Side-chain replacements in an antibody Fv directed at RelE

The target, the Lactobacillus addiction module toxin RelE, had this sequence: MCKKKLKFEMYERLNGHNEFYEYLNSLTVKEQAKLLSLIKQVELNGISVAVQQHWIGVIDSDIFKLRARFSNKRMRGLYFHVDDGKYVITHGFSKTTKKMPLRENKHAHDIRNEYYERKNYE

The starting Fv had these heavy (HC) and light (LC) variable domains: VH: EVQLVESGGDLVKPGGSLKLSCAASGFTNYFPASSWVRQTPDKRLEWVATIHHNGDETYYPDSVKGRFTISRDNAKNTLYLQMSSLKSEDSAMYYCAREGFEILDTFQYWGQGTLVTVSA VL: DIVMTQSPSSLTVTAGEKVTMSCTSSQSLYDSDFNAIYLTWYQQKPGQPPKVLIYWATNRESGVPDRFTGSGSGTDFTLTISSVQAEDLAVYYCQNYKDNTYTFGGGTKLELK

Predicted structure:
């Protein structure tokens, strides 16, 4: 059992938008609560349990997904790993088909690139 | 840091009306639900109203439903509680409270409160 | 509506003693859809608003000392302070959440000799 606490942060774009917050605000109260509770469960239980429970999944070598469902709403948050225990959520969306939208994966990479470009000025 | 500052508490007669305000600052988590919780003179805590950011859904206990209305002004980052048909049992310290970002069942942030007294 | 019963209503103890207080819910607070137990413990020091100590029955909020432990599941919950300090003088409340409503227990007042 990993004793180091995991922490998800939500990325704020250079244009001031927090896209994950905007996605959350588009959901019903119960849908929002389900996705946020899932994030907290991942933080409390760690990656190994989260994989076993199918709360998270792999998109590619750099981008991963949070997977929550409430009723018919299949919710996703894409994220990347920064440091030991630290993760950054790029944005959220609702999945309408079985296939992962290529647009969302590209968008997550664009945000990750922006994140590291900003970090270089520190 | 989040700071919540209530105002508008006053002495009112039974049957009267009063509007409370709560100014919020330091808002990195602007989407969560906002609530009013009151503490009566016997130190009991009672939840009074919640407004959720998404769709502005509102919830109240039966004790105040139909008499109290929670609302907010996002441009001013201000939460309101409109109280009408006030009763002596509504006398309390009224706290503005917000839920935590990932824990929507818990009041993580509280103001210092504003006092409402309903007396003949 | 859920009834929350806290006991005892007050405790008087000496610093360094172990303190246990309980909170009982008329209905289970476990939500299988969210895998969460909607039970929160608050501490309210004189002249201050309440402050979260424990969320989801057992999880210590950031900055809360290790001497505070929450336990229980279902309907019966316990807050334990392993070695009471002078700064722990407060009233402790439990609070539930169910179906978009919140209910507080009546509180347990902790006094030090």

The site was largely helical, running from Tyr21 to Leu44 of the target and taking in Met10 and Phe70 from strands. The heavy chain covered Tyr21, Asn25 and the hydrophobic patch around Leu36, the light chain reached Lys34 and Leu44, and both met at Lys40. Antibody residues, numbered sequentially along each chain, are marked HC or LC, and unmarked residues belong to the target. All structures and binding effects were computed, not measured. Each trial was compared with the incumbent, the best design up to that point.

In the first trial, HC Ile103Tyr with LC Asn100Tyr was predicted to impair binding severely. HC Ile103 had packed against Lys40, while LC Asn100 had only grazed Val29. The variant had no reliable pose, so its contacts were unknown, but either new ring may have been too bulky.

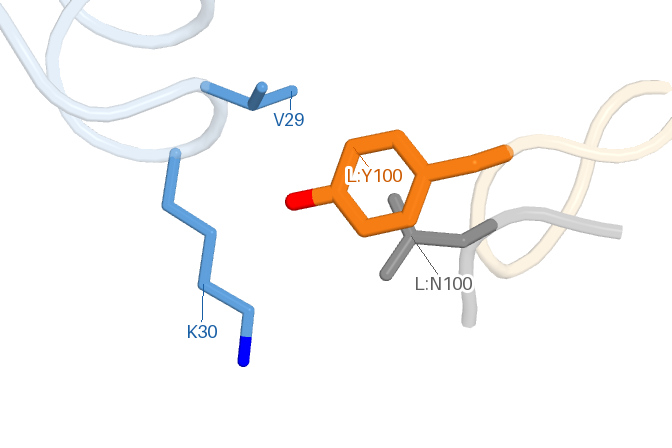
LC Asn100Tyr near Val29 and Lys30, with the old side chain gray, the new one orange and target residues blue. Dashes in these pictures mark polar contacts in a single prediction; the text goes by what most predictions agree on, which may be fewer bonds.

For HC Asn29Ile with LC Trp56Leu in trial 2, the prediction was a large loss. HC Asn29 had only brushed Tyr21, but LC Trp56 had lain against Lys40 and Leu44. No dependable pose emerged, perhaps because leucine could not replace the broad face of the indole.

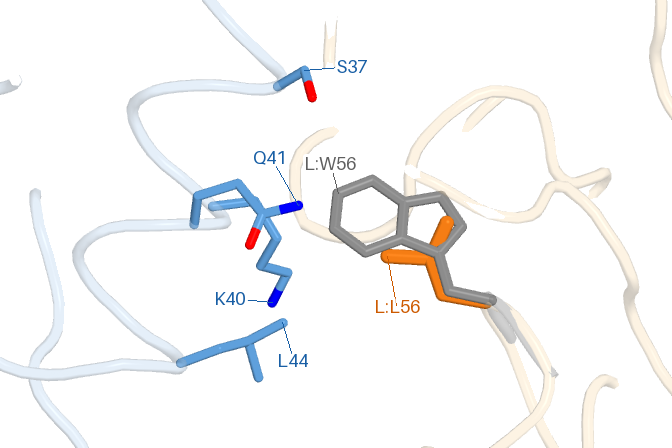
LC Trp56Leu, laid onto the incumbent's pose, beside Ser37, Lys40, Gln41 and Leu44.

Introduced into the incumbent in trial 3, HC Tyr30Gly and HC Ile103Arg sharply reduced predicted binding. Glycine removed the ring that had packed on Tyr21, and arginine put a positive charge where isoleucine had touched Lys40. Either could explain why the complex could not be modelled with confidence.

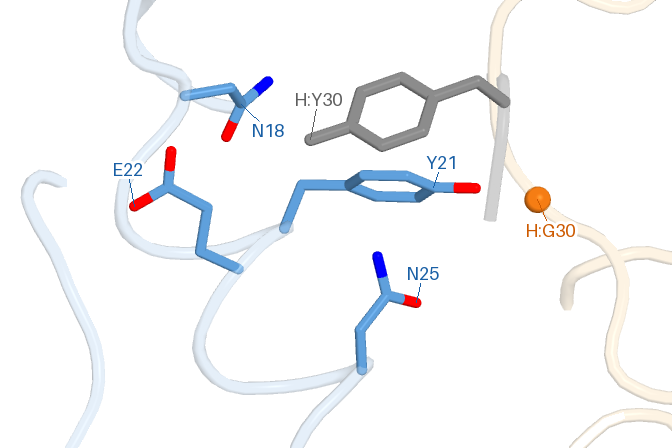
HC Tyr30Gly with Asn18, Tyr21, Glu22 and Asn25.

In trial 4, HC Asn54Leu and HC Glu102Asp strongly disfavored binding in the model, leaving the pose uncertain. HC Asn54 had hydrogen-bonded to the Leu27 backbone, which a leucine side chain cannot do. HC Glu102 had formed a salt bridge with Lys40, although close to the like-charged Glu43. Aspartate kept the charge but shortened its reach.

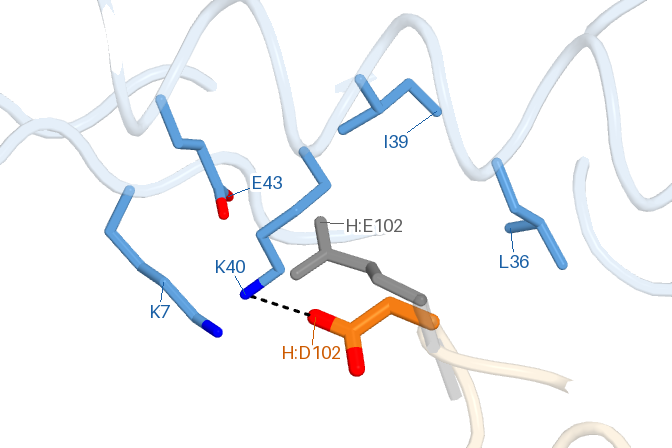
HC Glu102Asp with Lys7, Leu36, Ile39, Lys40 and Glu43.

The trial 5 variant, HC Tyr30Leu with LC Phe34Gln, was predicted to bind far less tightly than the incumbent and gave no credible pose. HC Tyr30 had rested on Tyr21, and LC Phe34 on Ala33, Lys34 and Phe70. Smaller or more polar side chains presumably covered these surfaces less well than the rings.

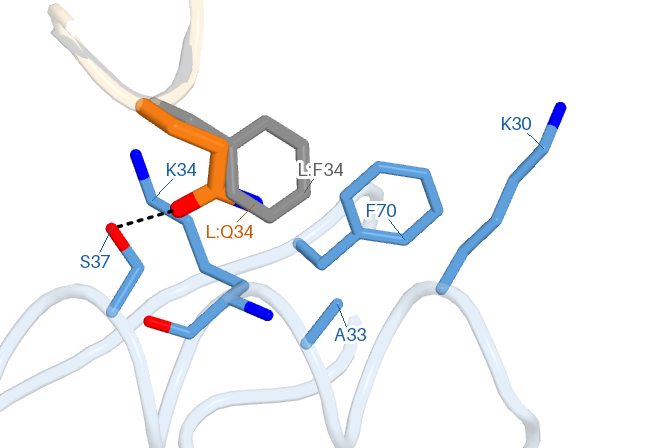
LC Phe34Gln with Lys30, Ala33, Lys34, Ser37 and Phe70.

With HC His53Asn and HC Leu104Gln in trial 6, predicted binding improved. HC His53 had packed on and hydrogen-bonded to Asn25, which the asparagine only skimmed. The glutamine kept leucine's contact with Ala33 but not with Leu36, and HC Asn54 stopped packing on Val29. These thinner contacts did not explain the gain. Both replacements were carried forward.

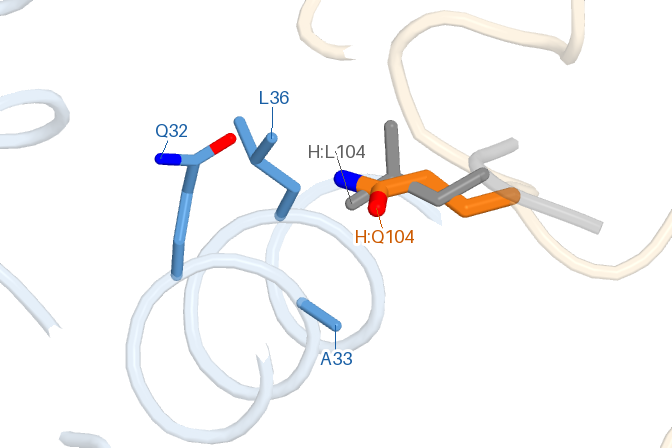
HC Leu104Gln with Gln32, Ala33 and Leu36.

HC Tyr59Leu with HC Phe101Met, in trial 7, probably made no difference to modelled binding. HC position 59 lost a marginal contact with Val29. Methionine retained the packing of HC Phe101 on Met10 and Leu36 but gave up Tyr21 and Leu24, suggesting that a flexible hydrophobic chain could do much of the ring's work. The incumbent stayed.

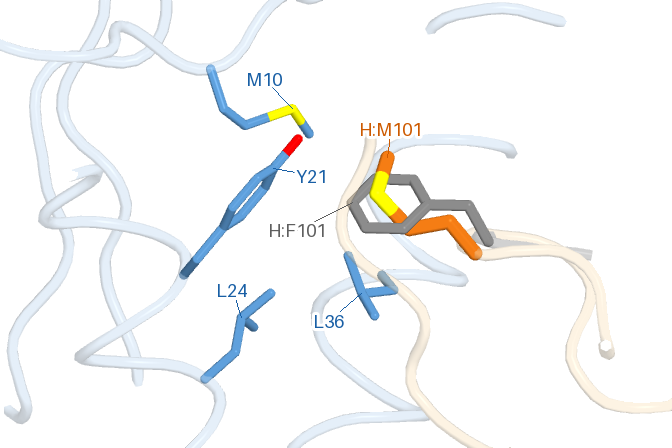
HC Phe101Met with Met10, Tyr21, Leu24 and Leu36.

The computed result for HC Ile103Thr with LC Tyr55Ser in trial 8 was a loss. Threonine still packed on Lys40, and LC Phe34 picked up Ser37. At LC framework position 55, however, packing on Lys40 and Leu44 gave way to a hydrogen bond with Lys40. That bond may have been poor compensation for the lost nonpolar cover.

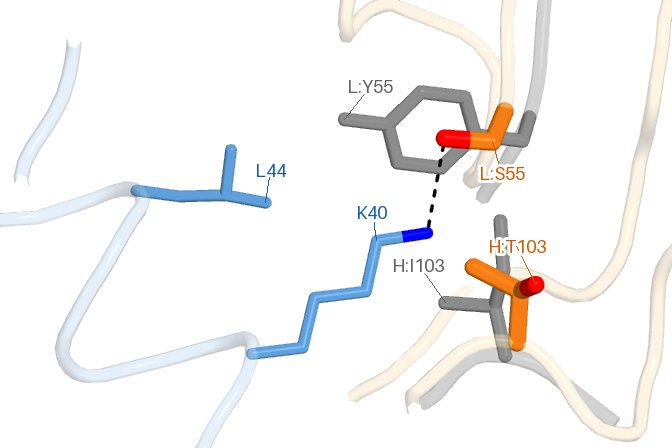
LC Tyr55Ser and HC Ile103Thr with Lys40 and Leu44.

Placed in the incumbent in trial 9, HC Glu102Thr and LC Tyr55Asp greatly weakened predicted binding, and no trustworthy pose remained. Threonine could not keep the salt bridge to Lys40. Aspartate offered a negative charge from the light chain instead, but removed the ring that had covered Lys40 and Leu44.

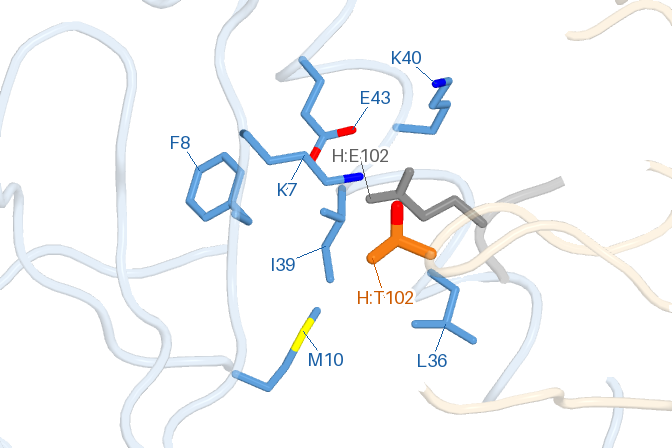
HC Glu102Thr, laid onto the incumbent's pose, with Lys7, Phe8, Met10, Leu36, Ile39, Lys40 and Glu43.

In trial 10, LC Tyr55Asp and LC Ser62Ile were computed to disfavor binding heavily, again without a secure pose. LC Ser62 had scarcely reached Lys5, so suspicion fell mainly on the loss of the tyrosine. A nearby lysine did not necessarily make an acid a good choice, since its long hydrocarbon stem also offered a packing surface.

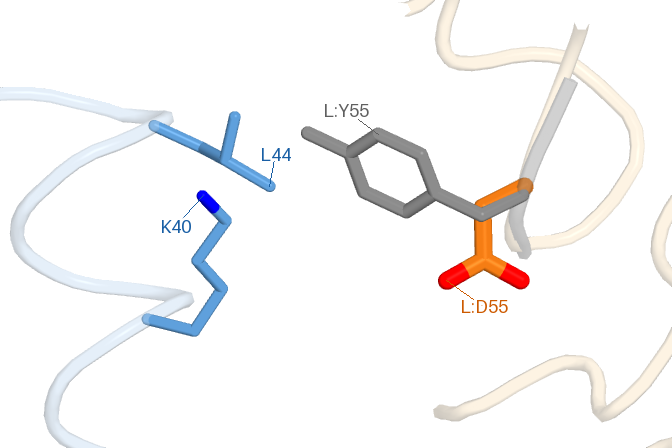
LC Tyr55Asp, laid onto the incumbent's pose, with Lys40 and Leu44.

The variant in trial 11, HC Tyr30Thr with LC Tyr55Asp, was expected to bind much more weakly and could not be placed reliably. In this incumbent HC Tyr30 spanned Tyr21, Leu24 and Asn25, a stretch probably too wide for threonine. LC Tyr55Asp had now accompanied a large loss with three different partners, although it was never tested alone.

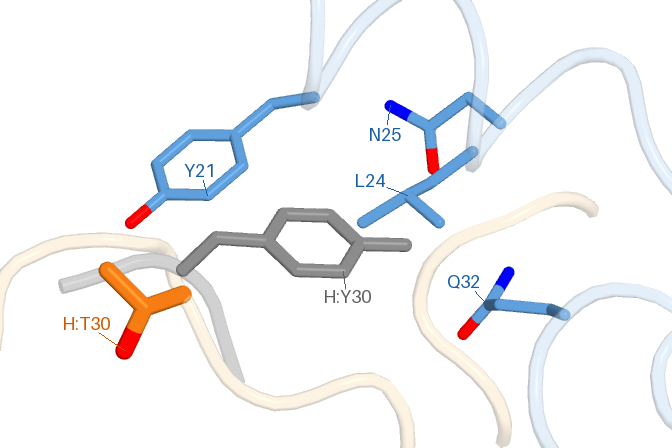
HC Tyr30Thr, laid onto the incumbent's pose, with Tyr21, Leu24, Asn25 and Gln32.

With HC Tyr30Asp and LC Asp33Phe in trial 12, predicted binding fell steeply and the pose became uncertain. A short, charged group replaced the ring on Tyr21, Leu24 and Asn25. LC Asp33 had touched Phe70 and formed a backbone hydrogen bond with Lys34, and phenylalanine may have crowded that arrangement.

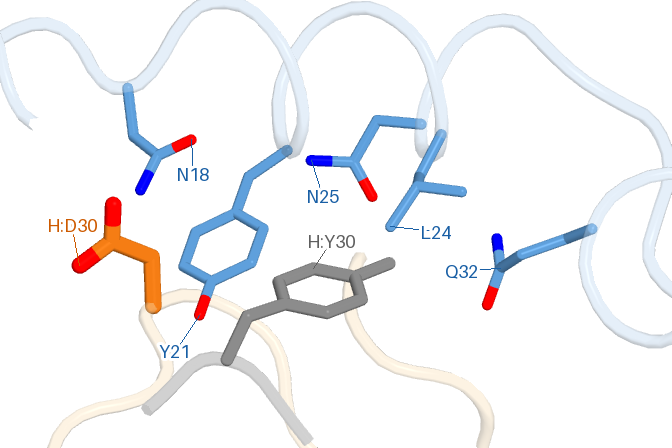
HC Tyr30Asp, laid onto the incumbent's pose, with Asn18, Tyr21, Leu24, Asn25 and Gln32.

HC Phe31Ile with LC Ala36Val, in trial 13, probably improved modelled binding. Neither original residue had touched the target steadily. The isoleucine still did not, and the valine just reached Gln41. Elsewhere, HC Gln104 gained a hydrogen bond to Gln32, while LC Asn35 lost its backbone bond to Gln41. The effect may have been indirect, through loop shape. This variant became the incumbent.

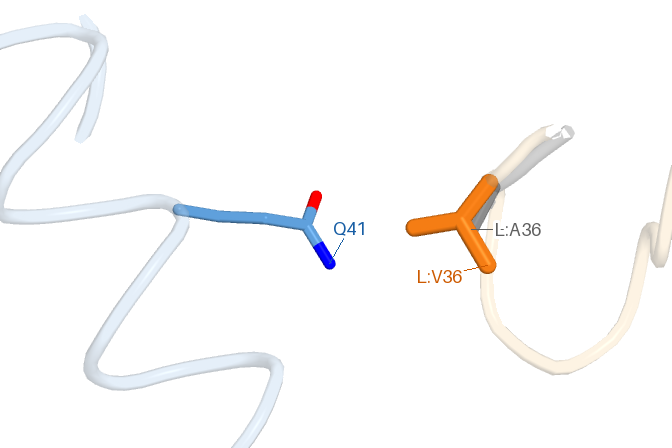
LC Ala36Val beside Gln41.

The prediction for HC Ala33Leu with HC Glu102Tyr in trial 14 was a gain. Leucine reached Val29, where alanine had made no lasting contact. Tyrosine gave up the salt bridge but packed on Met10, Leu36, Ile39 and Lys40, and a hydrogen bond to Glu43 replaced the like-charge encounter. This surface seemed to suit a large ring with a polar tip. HC Tyr30 and HC Pro32 gained hydrogen bonds involving backbone, to Asn25 and Gln32 respectively, and HC His52 now packed on Asn25, although HC Tyr30 and HC Gln104 each lost a contact with Gln32. Both replacements were kept.

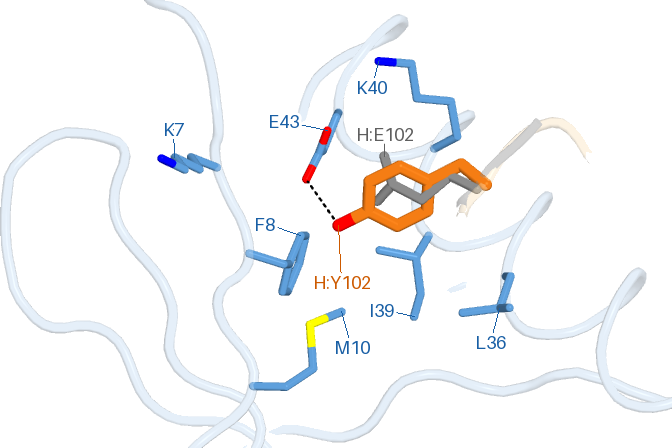
HC Glu102Tyr with Lys7, Phe8, Met10, Leu36, Ile39, Lys40 and Glu43.

Swapped into the incumbent in trial 15, HC Leu33Ile and LC Val36Thr impaired predicted binding. Threonine grazed Gln41 just as valine had, but isoleucine lost Val29, and the contacts newly gained by HC Tyr30, HC Pro32 and HC His52 disappeared. Branching nearer the backbone may have denied isoleucine the reach of leucine.

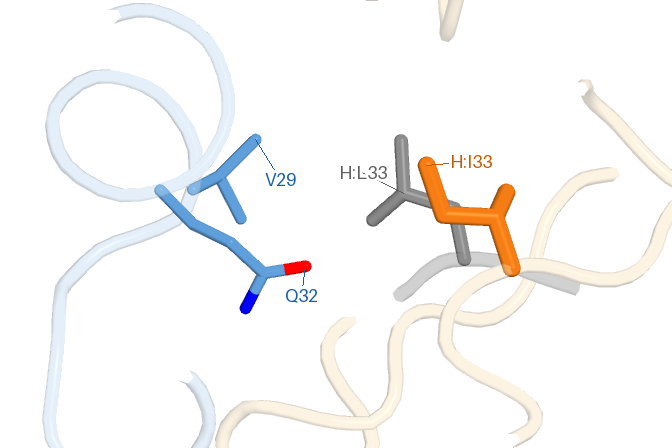
HC Leu33Ile with Val29 and Gln32.

In trial 16, HC His52Ser and HC Tyr102Thr strongly disfavored modelled binding. Histidine had packed on Asn25, Thr28, Val29 and Gln32 and bonded to the Leu27 backbone, whereas serine only brushed Val29. Threonine kept Leu36 and Lys40 but lost Met10, Ile39 and Glu43. Hydrogen bonds from HC Tyr30, HC Pro32 and HC Asn54 also vanished. Both smaller residues apparently left the interface underfilled.

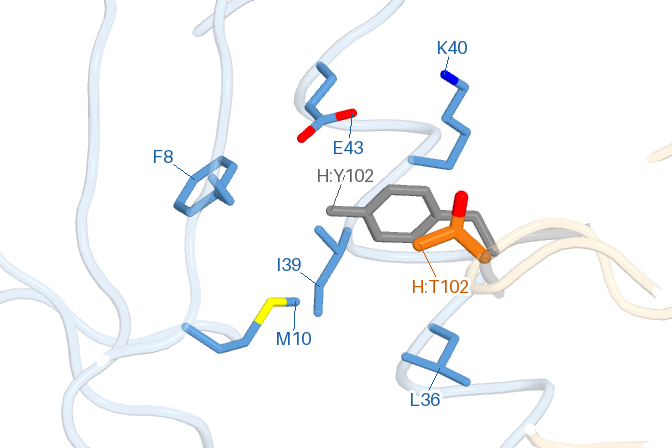
HC Tyr102Thr with Phe8, Met10, Leu36, Ile39, Lys40 and Glu43.

The trial 17 variant, HC Tyr102Asn with HC Ile103Asp, was predicted to bind far less tightly and had no convincing pose. Short polar groups replaced the ring spanning Met10 to Glu43 and the isoleucine against Lys40, presumably sacrificing much of their nonpolar contact.

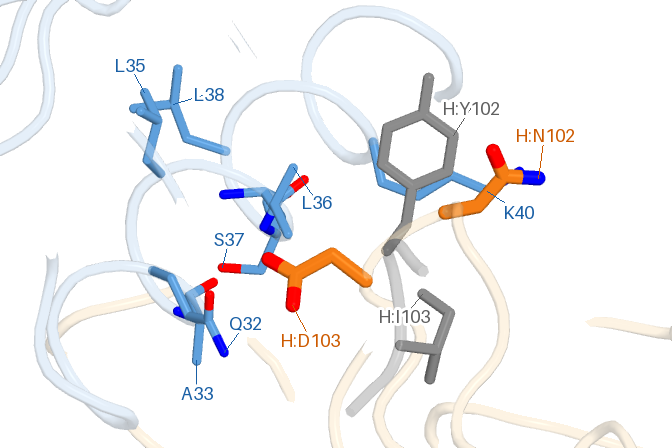
HC Tyr102Asn and HC Ile103Asp, laid onto the incumbent's pose, with Gln32, Ala33, Leu35, Leu36, Ser37, Leu38 and Lys40.

The best design was therefore that of trial 14, carrying HC Phe31Ile, HC Ala33Leu, HC His53Asn, HC Glu102Tyr, HC Leu104Gln and LC Ala36Val. It had a confidently modelled interface and was predicted to bind far better than the starting Fv.

Its sequence was: VH: EVQLVESGGDLVKPGGSLKLSCAASGFTNYIPLSSWVRQTPDKRLEWVATIHNNGDETYYPDSVKGRFTISRDNAKNTLYLQMSSLKSEDSAMYYCAREGFYIQDTFQYWGQGTLVTVSA VL: DIVMTQSPSSLTVTAGEKVTMSCTSSQSLYDSDFNVIYLTWYQQKPGQPPKVLIYWATNRESGVPDRFTGSGSGTDFTLTISSVQAEDLAVYYCQNYKDNTYTFGGGTKLELK

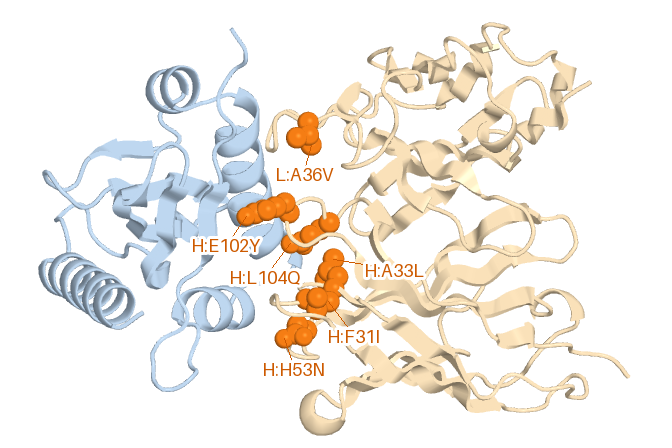
The final complex, with the target pale blue, the Fv pale orange and side chains that differ from the start as orange spheres.

Because replacements came in pairs, preferences at single positions remained inferences. The predictions favored broad hydrophobic cover of Met10, Leu36 and Ile39, supplied by phenylalanine or methionine at HC 101 and by tyrosine at HC 102, which also hydrogen-bonded to Glu43. Around Lys40 and Leu44 they favored packing by HC Ile103, LC Tyr55 and LC Trp56. The stretch from Tyr21 to Gln32 suited HC Tyr30 and HC His52, rings that could both pack and hydrogen-bond, together with HC Asn54 beside Asn25 and HC Leu33 against Val29. LC Phe34 covered Ala33, Lys34 and Phe70, next to the backbone bond from LC Asp33. The changes to avoid, on these predictions, were shrinking the side chains at HC 30, 52 and 102 or LC 55 and 56, putting bulk or charge at HC 103, and trading packing on Lys40 for a short acidic side chain.